# A minibinder on the helical surface of a bacterial nucleotidyltransferase

A methionine lay at the heart of the site, on a helical surface where nonpolar side chains ran between charged ones. The target was a bacterial polymerase beta nucleotidyltransferase domain-containing protein, and its partner was a 70-residue minibinder. None of these binders was made or assayed, and every structure and binding effect is a prediction.

Target sequence: MNMPSREISLYFKEKDEVIAVYLFGSYAQGKERAWSDVDIGVLFHLHNRATMRKKRTQYLTKLGRVLRKDIHIVILNTAGEELLKQVFAKGKCVLINDHQKHAHFRMVMFSRIADFDYYRRPMQAGLVKKVMEERTIG

Starting binder: MTREEVLRELEEFFRALPGESVEEKIRELREAMKNPEFAEALRRRARNATPRQRRFIELQLAFGRLLASQ

This is the structural model for those sequences.
Amino acid sequence: MNMPSREISLYFKEKDEVIAVYLFGSYAQGKERAWSDVDIGVLFHLHNRATMRKKRTQYLTKLGRVLRKDIHIVILNTAGEELLKQVFAKGKCVLINDHQKHAHFRMVMFSRIADFDYYRRPMQAGLVKKVMEERTIG
Amino acid sequence: MTREEVLRELEEFFRALPGESVEEKIRELREAMKNPEFAEALRRRARNATPRQRRFIELQLAFGRLLASQ
């Protein structure tokens, strides 16, 4: 288990303004070196960019001291498509405070980054049916 | 659209997108559909969506109707 993931989750768990947090980059892929930055993506409930940037600055200071590492924090709400592709493809979601808004965000972002250029693989029909039915068991 | 068409096309969209398995993306869509505001937001977005974005929105809304019929 990646130690930064636990500390990041604990730090953000109490932040009412945070929907979800991702670890990405070398730490998410297990390719970090001693000098590697810890790359963190934060999804906010907030909509004001200046407010989100102010929160990011506060997190940089406080979380950097907790991790004793250089960290980089990206605001996912305003991230570009290429960065979102990287975060979703190779990142790890380490915290979800609000599951419905997190799912909403991911579906909205998927709509923005949809690309038919990716290699398409056939999917067995039973797989999709199984996922649809899992809800009724709970 | 038929049930089979909806499921097949959603799989195609999700397989072309980065990240977790198609299974997990379908679960996330199911989670999002629990909130009526999500479906409403999708309808609003369709007004200014590209044809491809609109197709994806239509499939998501159709999926929501399939869930309601379970």

In the starting model, the binder's Phe14, Glu28, Leu29 and Phe38 gathered around that methionine, the target's Met107. Binder Leu17 lay across the target's Phe110, Ile113 and Ala114, while binder Glu20 and Glu28 formed salt bridges with target Arg106. Each candidate carried one binder mutation and was compared with the current lead, the best design up to that point.

## The first loop and the Arg106 flank

The P18F substitution was predicted to reduce affinity for the target. Pro18, in the binder's first loop, had rested against the target's Lys85 and Ala89. With phenylalanine, the binder could not be placed reliably, perhaps because the loop depended on proline's compact shape or constrained backbone.

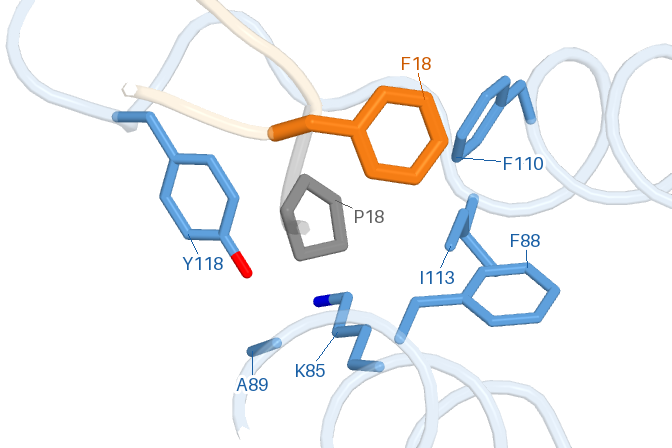
P18F laid onto the earlier pose near target Lys85, Phe88 and Ala89, with the old side chain gray, the new one orange and target residues blue. Each close-up shows one of several predicted models, with close polar atoms joined by dashes; the text follows the consensus of the predictions, so the two can differ.

For E28D, the prediction was essentially no change in binding. Glu28, in the binder's second helix, had lain against target Arg106 and Met107 while pairing with the arginine's charge. The shorter aspartate gave up the packing but kept the salt bridge, suggesting that charge mattered more than length. The starting design remained the current lead.

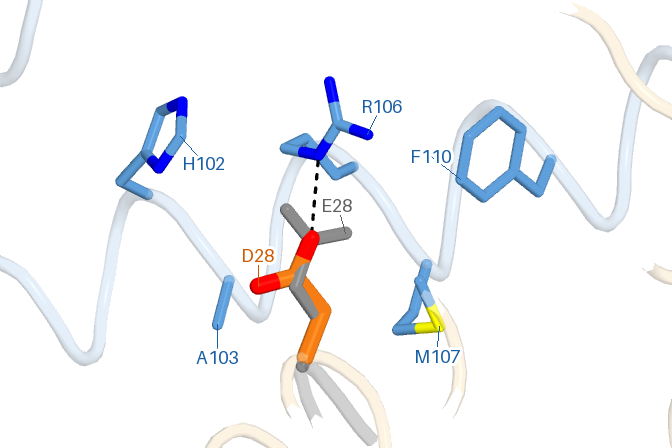
E28D beside the target's Arg106 and Met107.

## The surface from His104 to Asp115

R45E appeared highly beneficial to predicted binding, and this candidate became the current lead. Arg45, in the binder's third helix, had touched target Val108. Glutamate preserved that contact and added a salt bridge to target Arg112. The mutation also removed a positive charge from beside that arginine, so relief of repulsion was a plausible source of the gain.

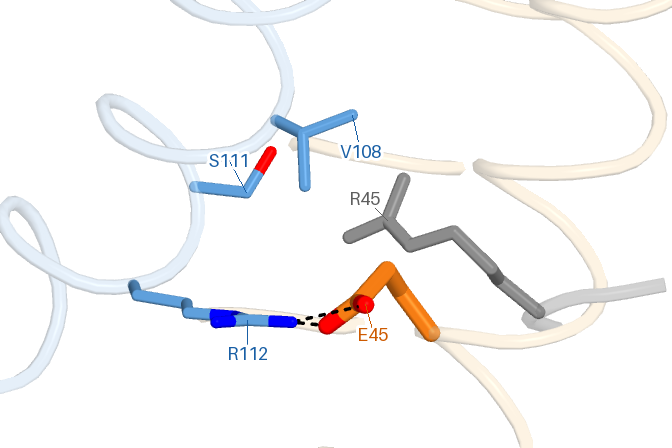
R45E with the target's Val108, Ser111 and Arg112.

With Q53W, modelled binding came out far weaker than for the current lead. Gln53, in the binder's fourth helix, had sat against target Asp115, and the tryptophan candidate had no dependable docking arrangement. A large, rigid ring probably fitted poorly where a slender polar side chain had met the acid.

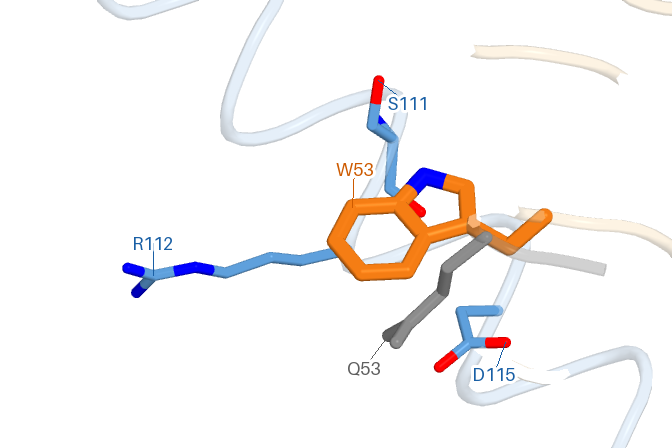
Q53W near the target's Ser111, Arg112 and Asp115.

The F38V substitution lowered the computed affinity. From the binder's third helix, Phe38 had spanned the target's His104, Met107 and Val108, whereas valine reached only His104. Binder Phe14 also lost touch with Met107. New contacts from the binder's Ala41 and Leu42 apparently could not replace the broad cover of an aromatic ring.

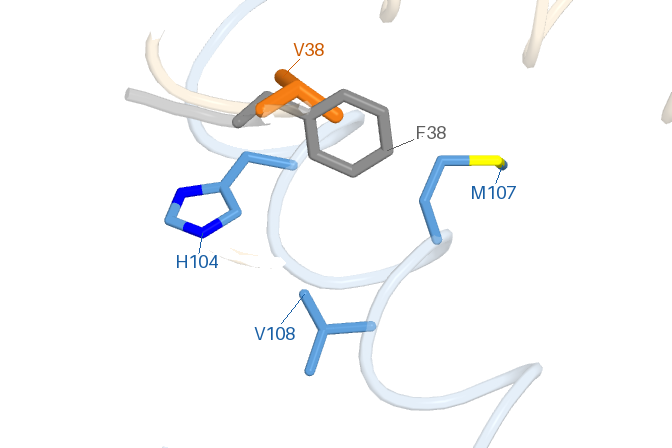
F38V facing the target's His104, Met107 and Val108.

## The rim and the Ala103 patch

The prediction for A16S was that binding would stay about the same. Ala16, in the binder's first helix, had made no lasting contact with the target, and serine only grazed target Asp117. The position seemed too peripheral for a hydroxyl to matter, and the mutation was not retained.

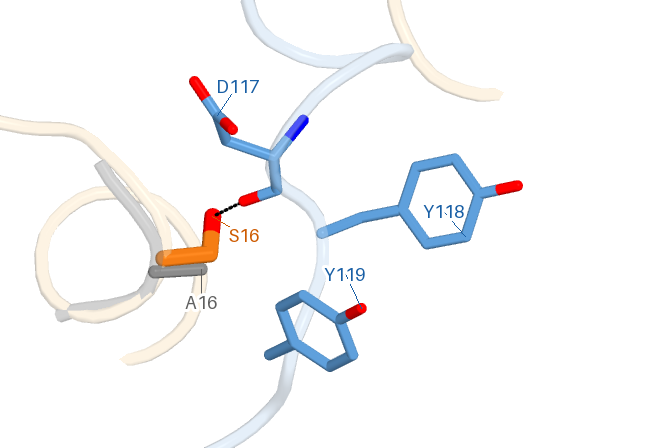
A16S near the target's Asp117, Tyr118 and Tyr119, with the old binder laid onto the new pose.

E31D appeared detrimental to binding in the model. Glu31, in the binder's second helix, had stretched along the target's His99, Gln100 and Ala103. Aspartate made only a backbone hydrogen bond with Gln100. Because the charge was unchanged, the likely loss was the reach and packing surface of one methylene group.

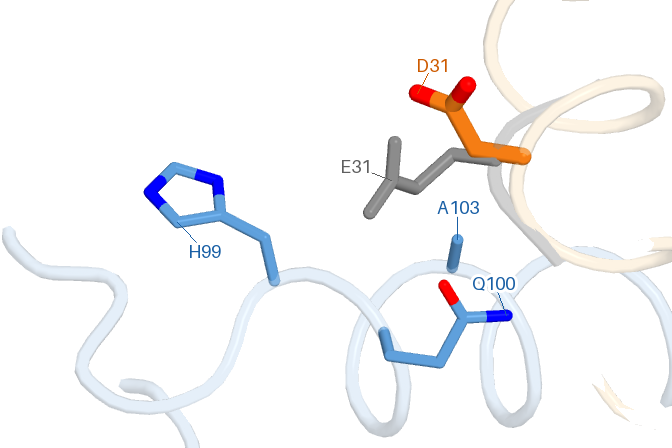
E31D alongside the target's His99, Gln100 and Ala103.

With A32R, predicted binding fell far below that of the current lead. Ala32, on the same binder helix, had sat against target Ala103, a pairing of small side chains that lets helices approach closely. Arginine found no stable partner and the binder shifted, its Leu17, Pro18 and Glu28 each losing packing. There was probably no room for so long a side chain.

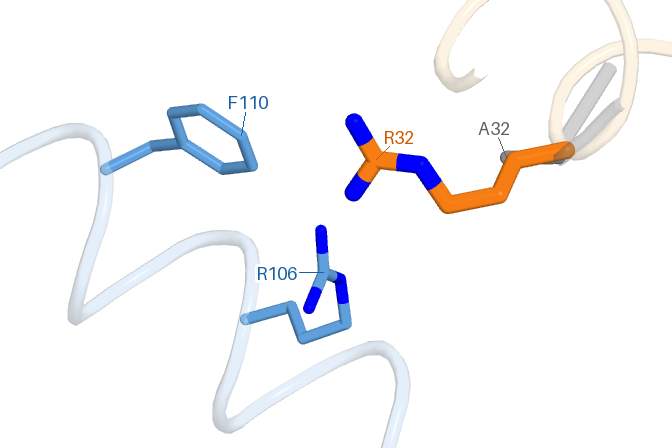
A32R with the target's Arg106 and Phe110, the old binder laid onto the new pose.

## The target's flanking arginines

The E45L substitution was roughly neutral for predicted affinity, so the binder kept Glu45. Leucine leaned on target Ser111 and Arg112, giving up glutamate's contact with Val108 and its salt bridge to Arg112. That an uncharged residue served about as well suggested that the earlier gain owed much to removing arginine, although leucine's packing may also have compensated for the missing ion pair.

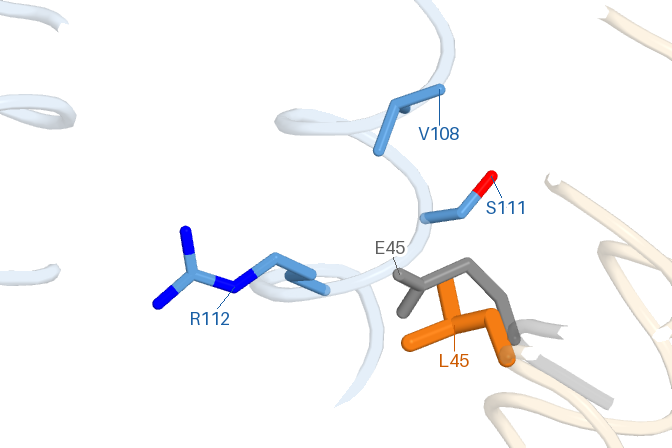
E45L beside the target's Val108, Ser111 and Arg112.

E28D was examined again, now alongside R45E, and the prediction was little effect on binding. Aspartate exchanged packing against target Arg106 and Met107 for contact with Ala103, and once more held the salt bridge to Arg106. Either acid thus seemed adequate in both backgrounds, and the current lead kept Glu28.

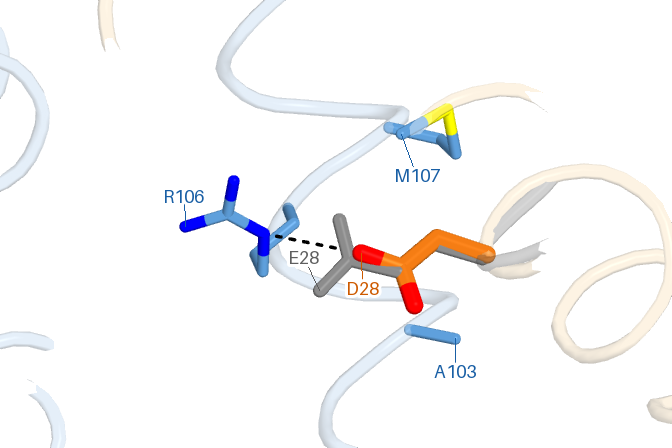
E28D near the target's Ala103, Arg106 and Met107, with the old binder laid onto the new pose.

## The loops and the aromatic edge

P18I appeared severely detrimental to modelled binding. In the current lead, Pro18 had nestled among the target's Phe88, Ala89 and Phe110. Isoleucine merely brushed Phe88, the binder moved, and its Leu17 parted from target Ile113. Together with P18F, this implied that a hydrophobic side chain was no substitute for proline's geometry.

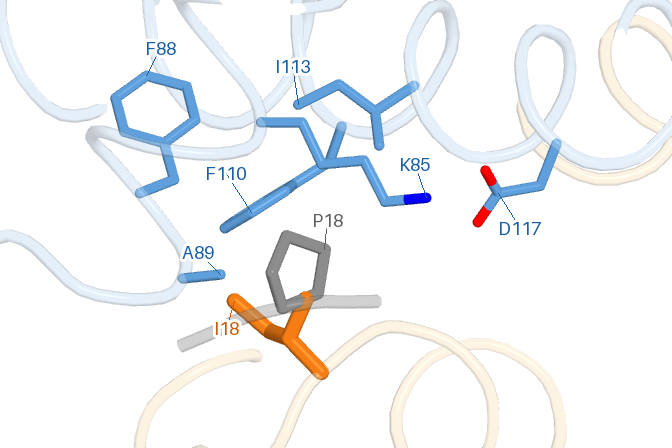
P18I with the target's Phe88, Ala89, Phe110 and Ile113.

With T50I, computed binding came out weaker than for the current lead. Thr50, in the loop before the binder's fourth helix, had touched target Asp115 and formed a hydrogen bond with it. Isoleucine made no persistent contact, and binder Leu17 lost its hold on target Ile113 and Ala114. Both side chains are branched, so the missing hydroxyl was the likely cause.

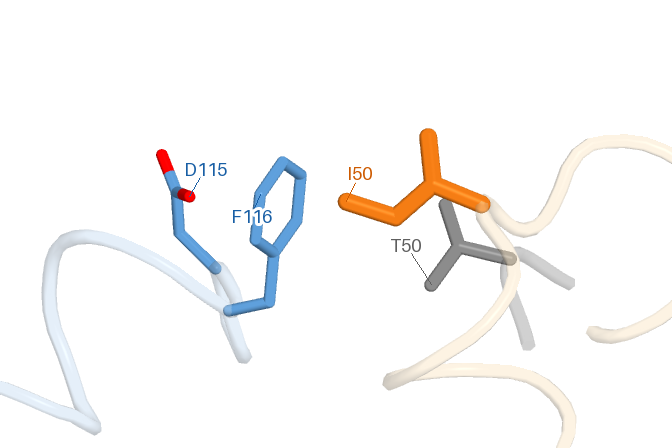
T50I near the target's Asp115 and Phe116.

The R52Y substitution was predicted to enhance affinity, and it joined R45E in the current lead. Arg52, in the binder's fourth helix, had contacted only target Tyr118 in the preceding lead, whereas tyrosine covered Ala114, Tyr118 and Tyr119. Its ring plausibly suited this aromatic corner better. Other contacts changed too: binder Gln53 replaced Gln60 as a hydrogen-bond partner of target Ser111, and binder Pro18 drew away from target Phe88 and Phe110.

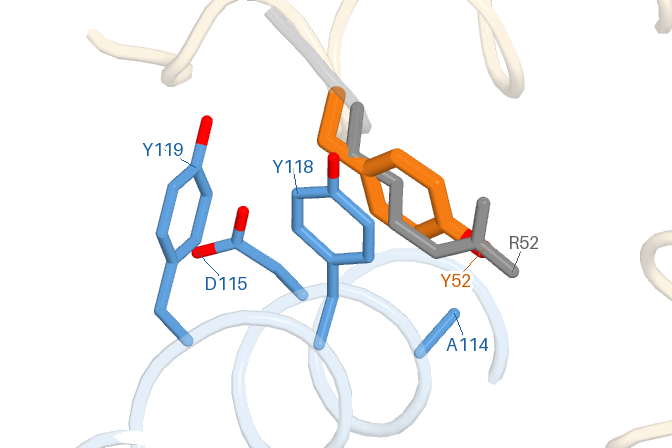
R52Y among the target's Ala114, Asp115, Tyr118 and Tyr119.

## The second helix and its adjoining loop

For K25F, the prediction was reduced binding. Lys25, in the binder's second helix, had lain against target Phe110. Phenylalanine touched both Phe110 and Met107, but the binder's Phe14 and Glu28 lost their own contacts with that methionine. The ring may simply have displaced neighbours from a surface that was already occupied.

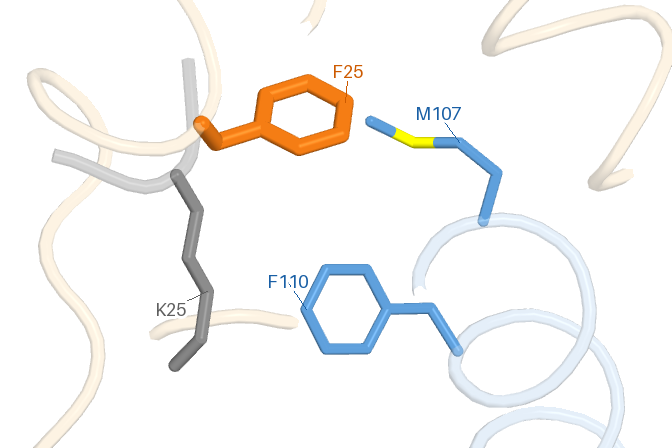
K25F beside the target's Met107 and Phe110, with the old binder laid onto the new pose.

E37G appeared beneficial to predicted binding and was carried into the current lead. Glu37, in the loop before the binder's third helix, had formed a salt bridge with target Lys101, while glycine made only glancing contact with target His104. These contacts did not explain the gain, although glycine's backbone freedom may have eased the turn.

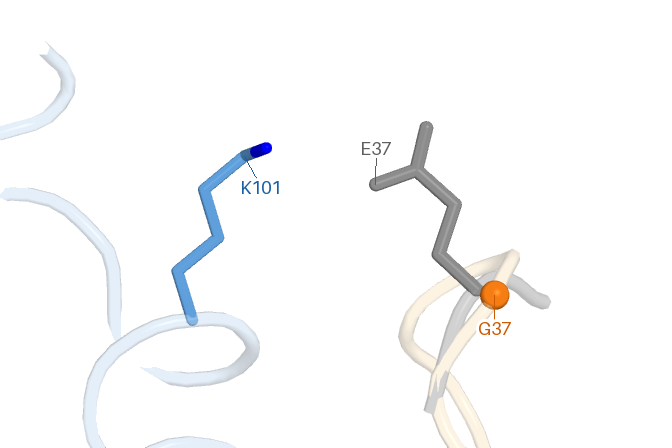
E37G with the target's Lys101.

With E28S, expected binding was far weaker than for the current lead. Binder Glu28 had touched the target's Ala103, Arg106 and Met107 and formed an ion pair with the arginine. The serine candidate could not be docked with confidence. Since aspartate had been tolerated, loss of the negative charge was the likeliest explanation, though serine's shorter reach may have contributed.

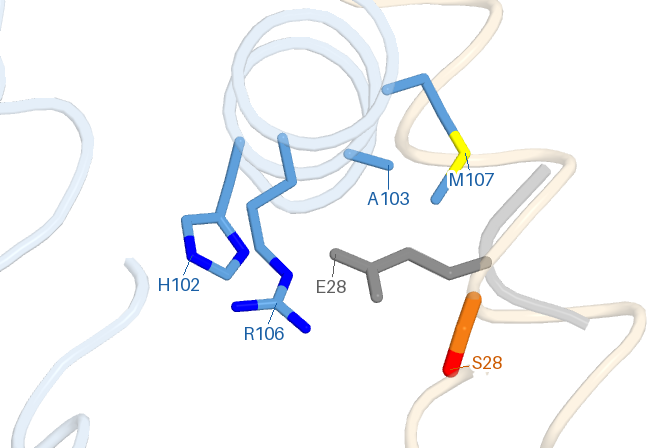
E28S laid onto the earlier pose near the target's Ala103, Arg106 and Met107.

## The interface as a whole

The best design combined R45E, R52Y and E37G. Its predicted binding was far better than that of the starting design, and its interface was modelled with confidence.

Final binder: MTREEVLRELEEFFRALPGESVEEKIRELREAMKNPGFAEALRREARNATPYQRRFIELQLAFGRLLASQ

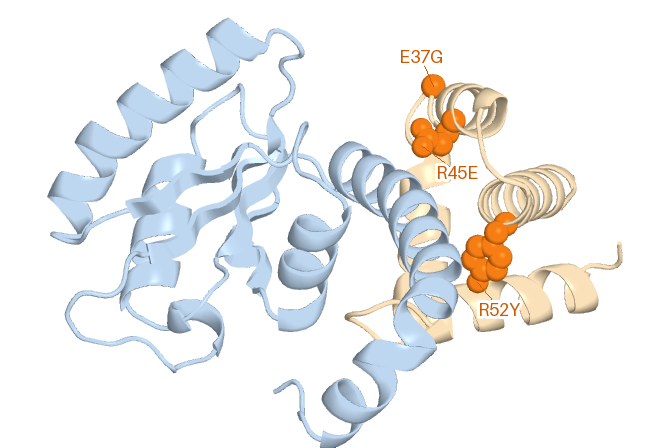
The final complex, with the target pale blue, the binder pale orange and the side chains that differ from the start shown as orange spheres.

The predictions favored a binder that covered the target's Met107, Val108 and Phe110 with nonpolar side chains, including a broad ring at binder position 38. The binder's Phe14, Leu17, Leu29 and Phe56 shared this surface but were never varied. Around that core, the preferred binder residues were proline at 18, an acid at 28 facing target Arg106, the longer glutamate at 31 and a small residue at 32. Toward the other end, glutamate or leucine at 45 suited target Arg112, polar Thr50 and Gln53 suited target Asp115, and tyrosine at 52 suited the target's Tyr118 and Tyr119. Glycine was preferred to glutamate at binder position 37, for reasons that remained uncertain.

The same predictions argued against arginine at binder position 45, bulky replacements at 18, 32 or 53, an aromatic ring at 25, and removal of the charge at 28 or the hydroxyl at 50.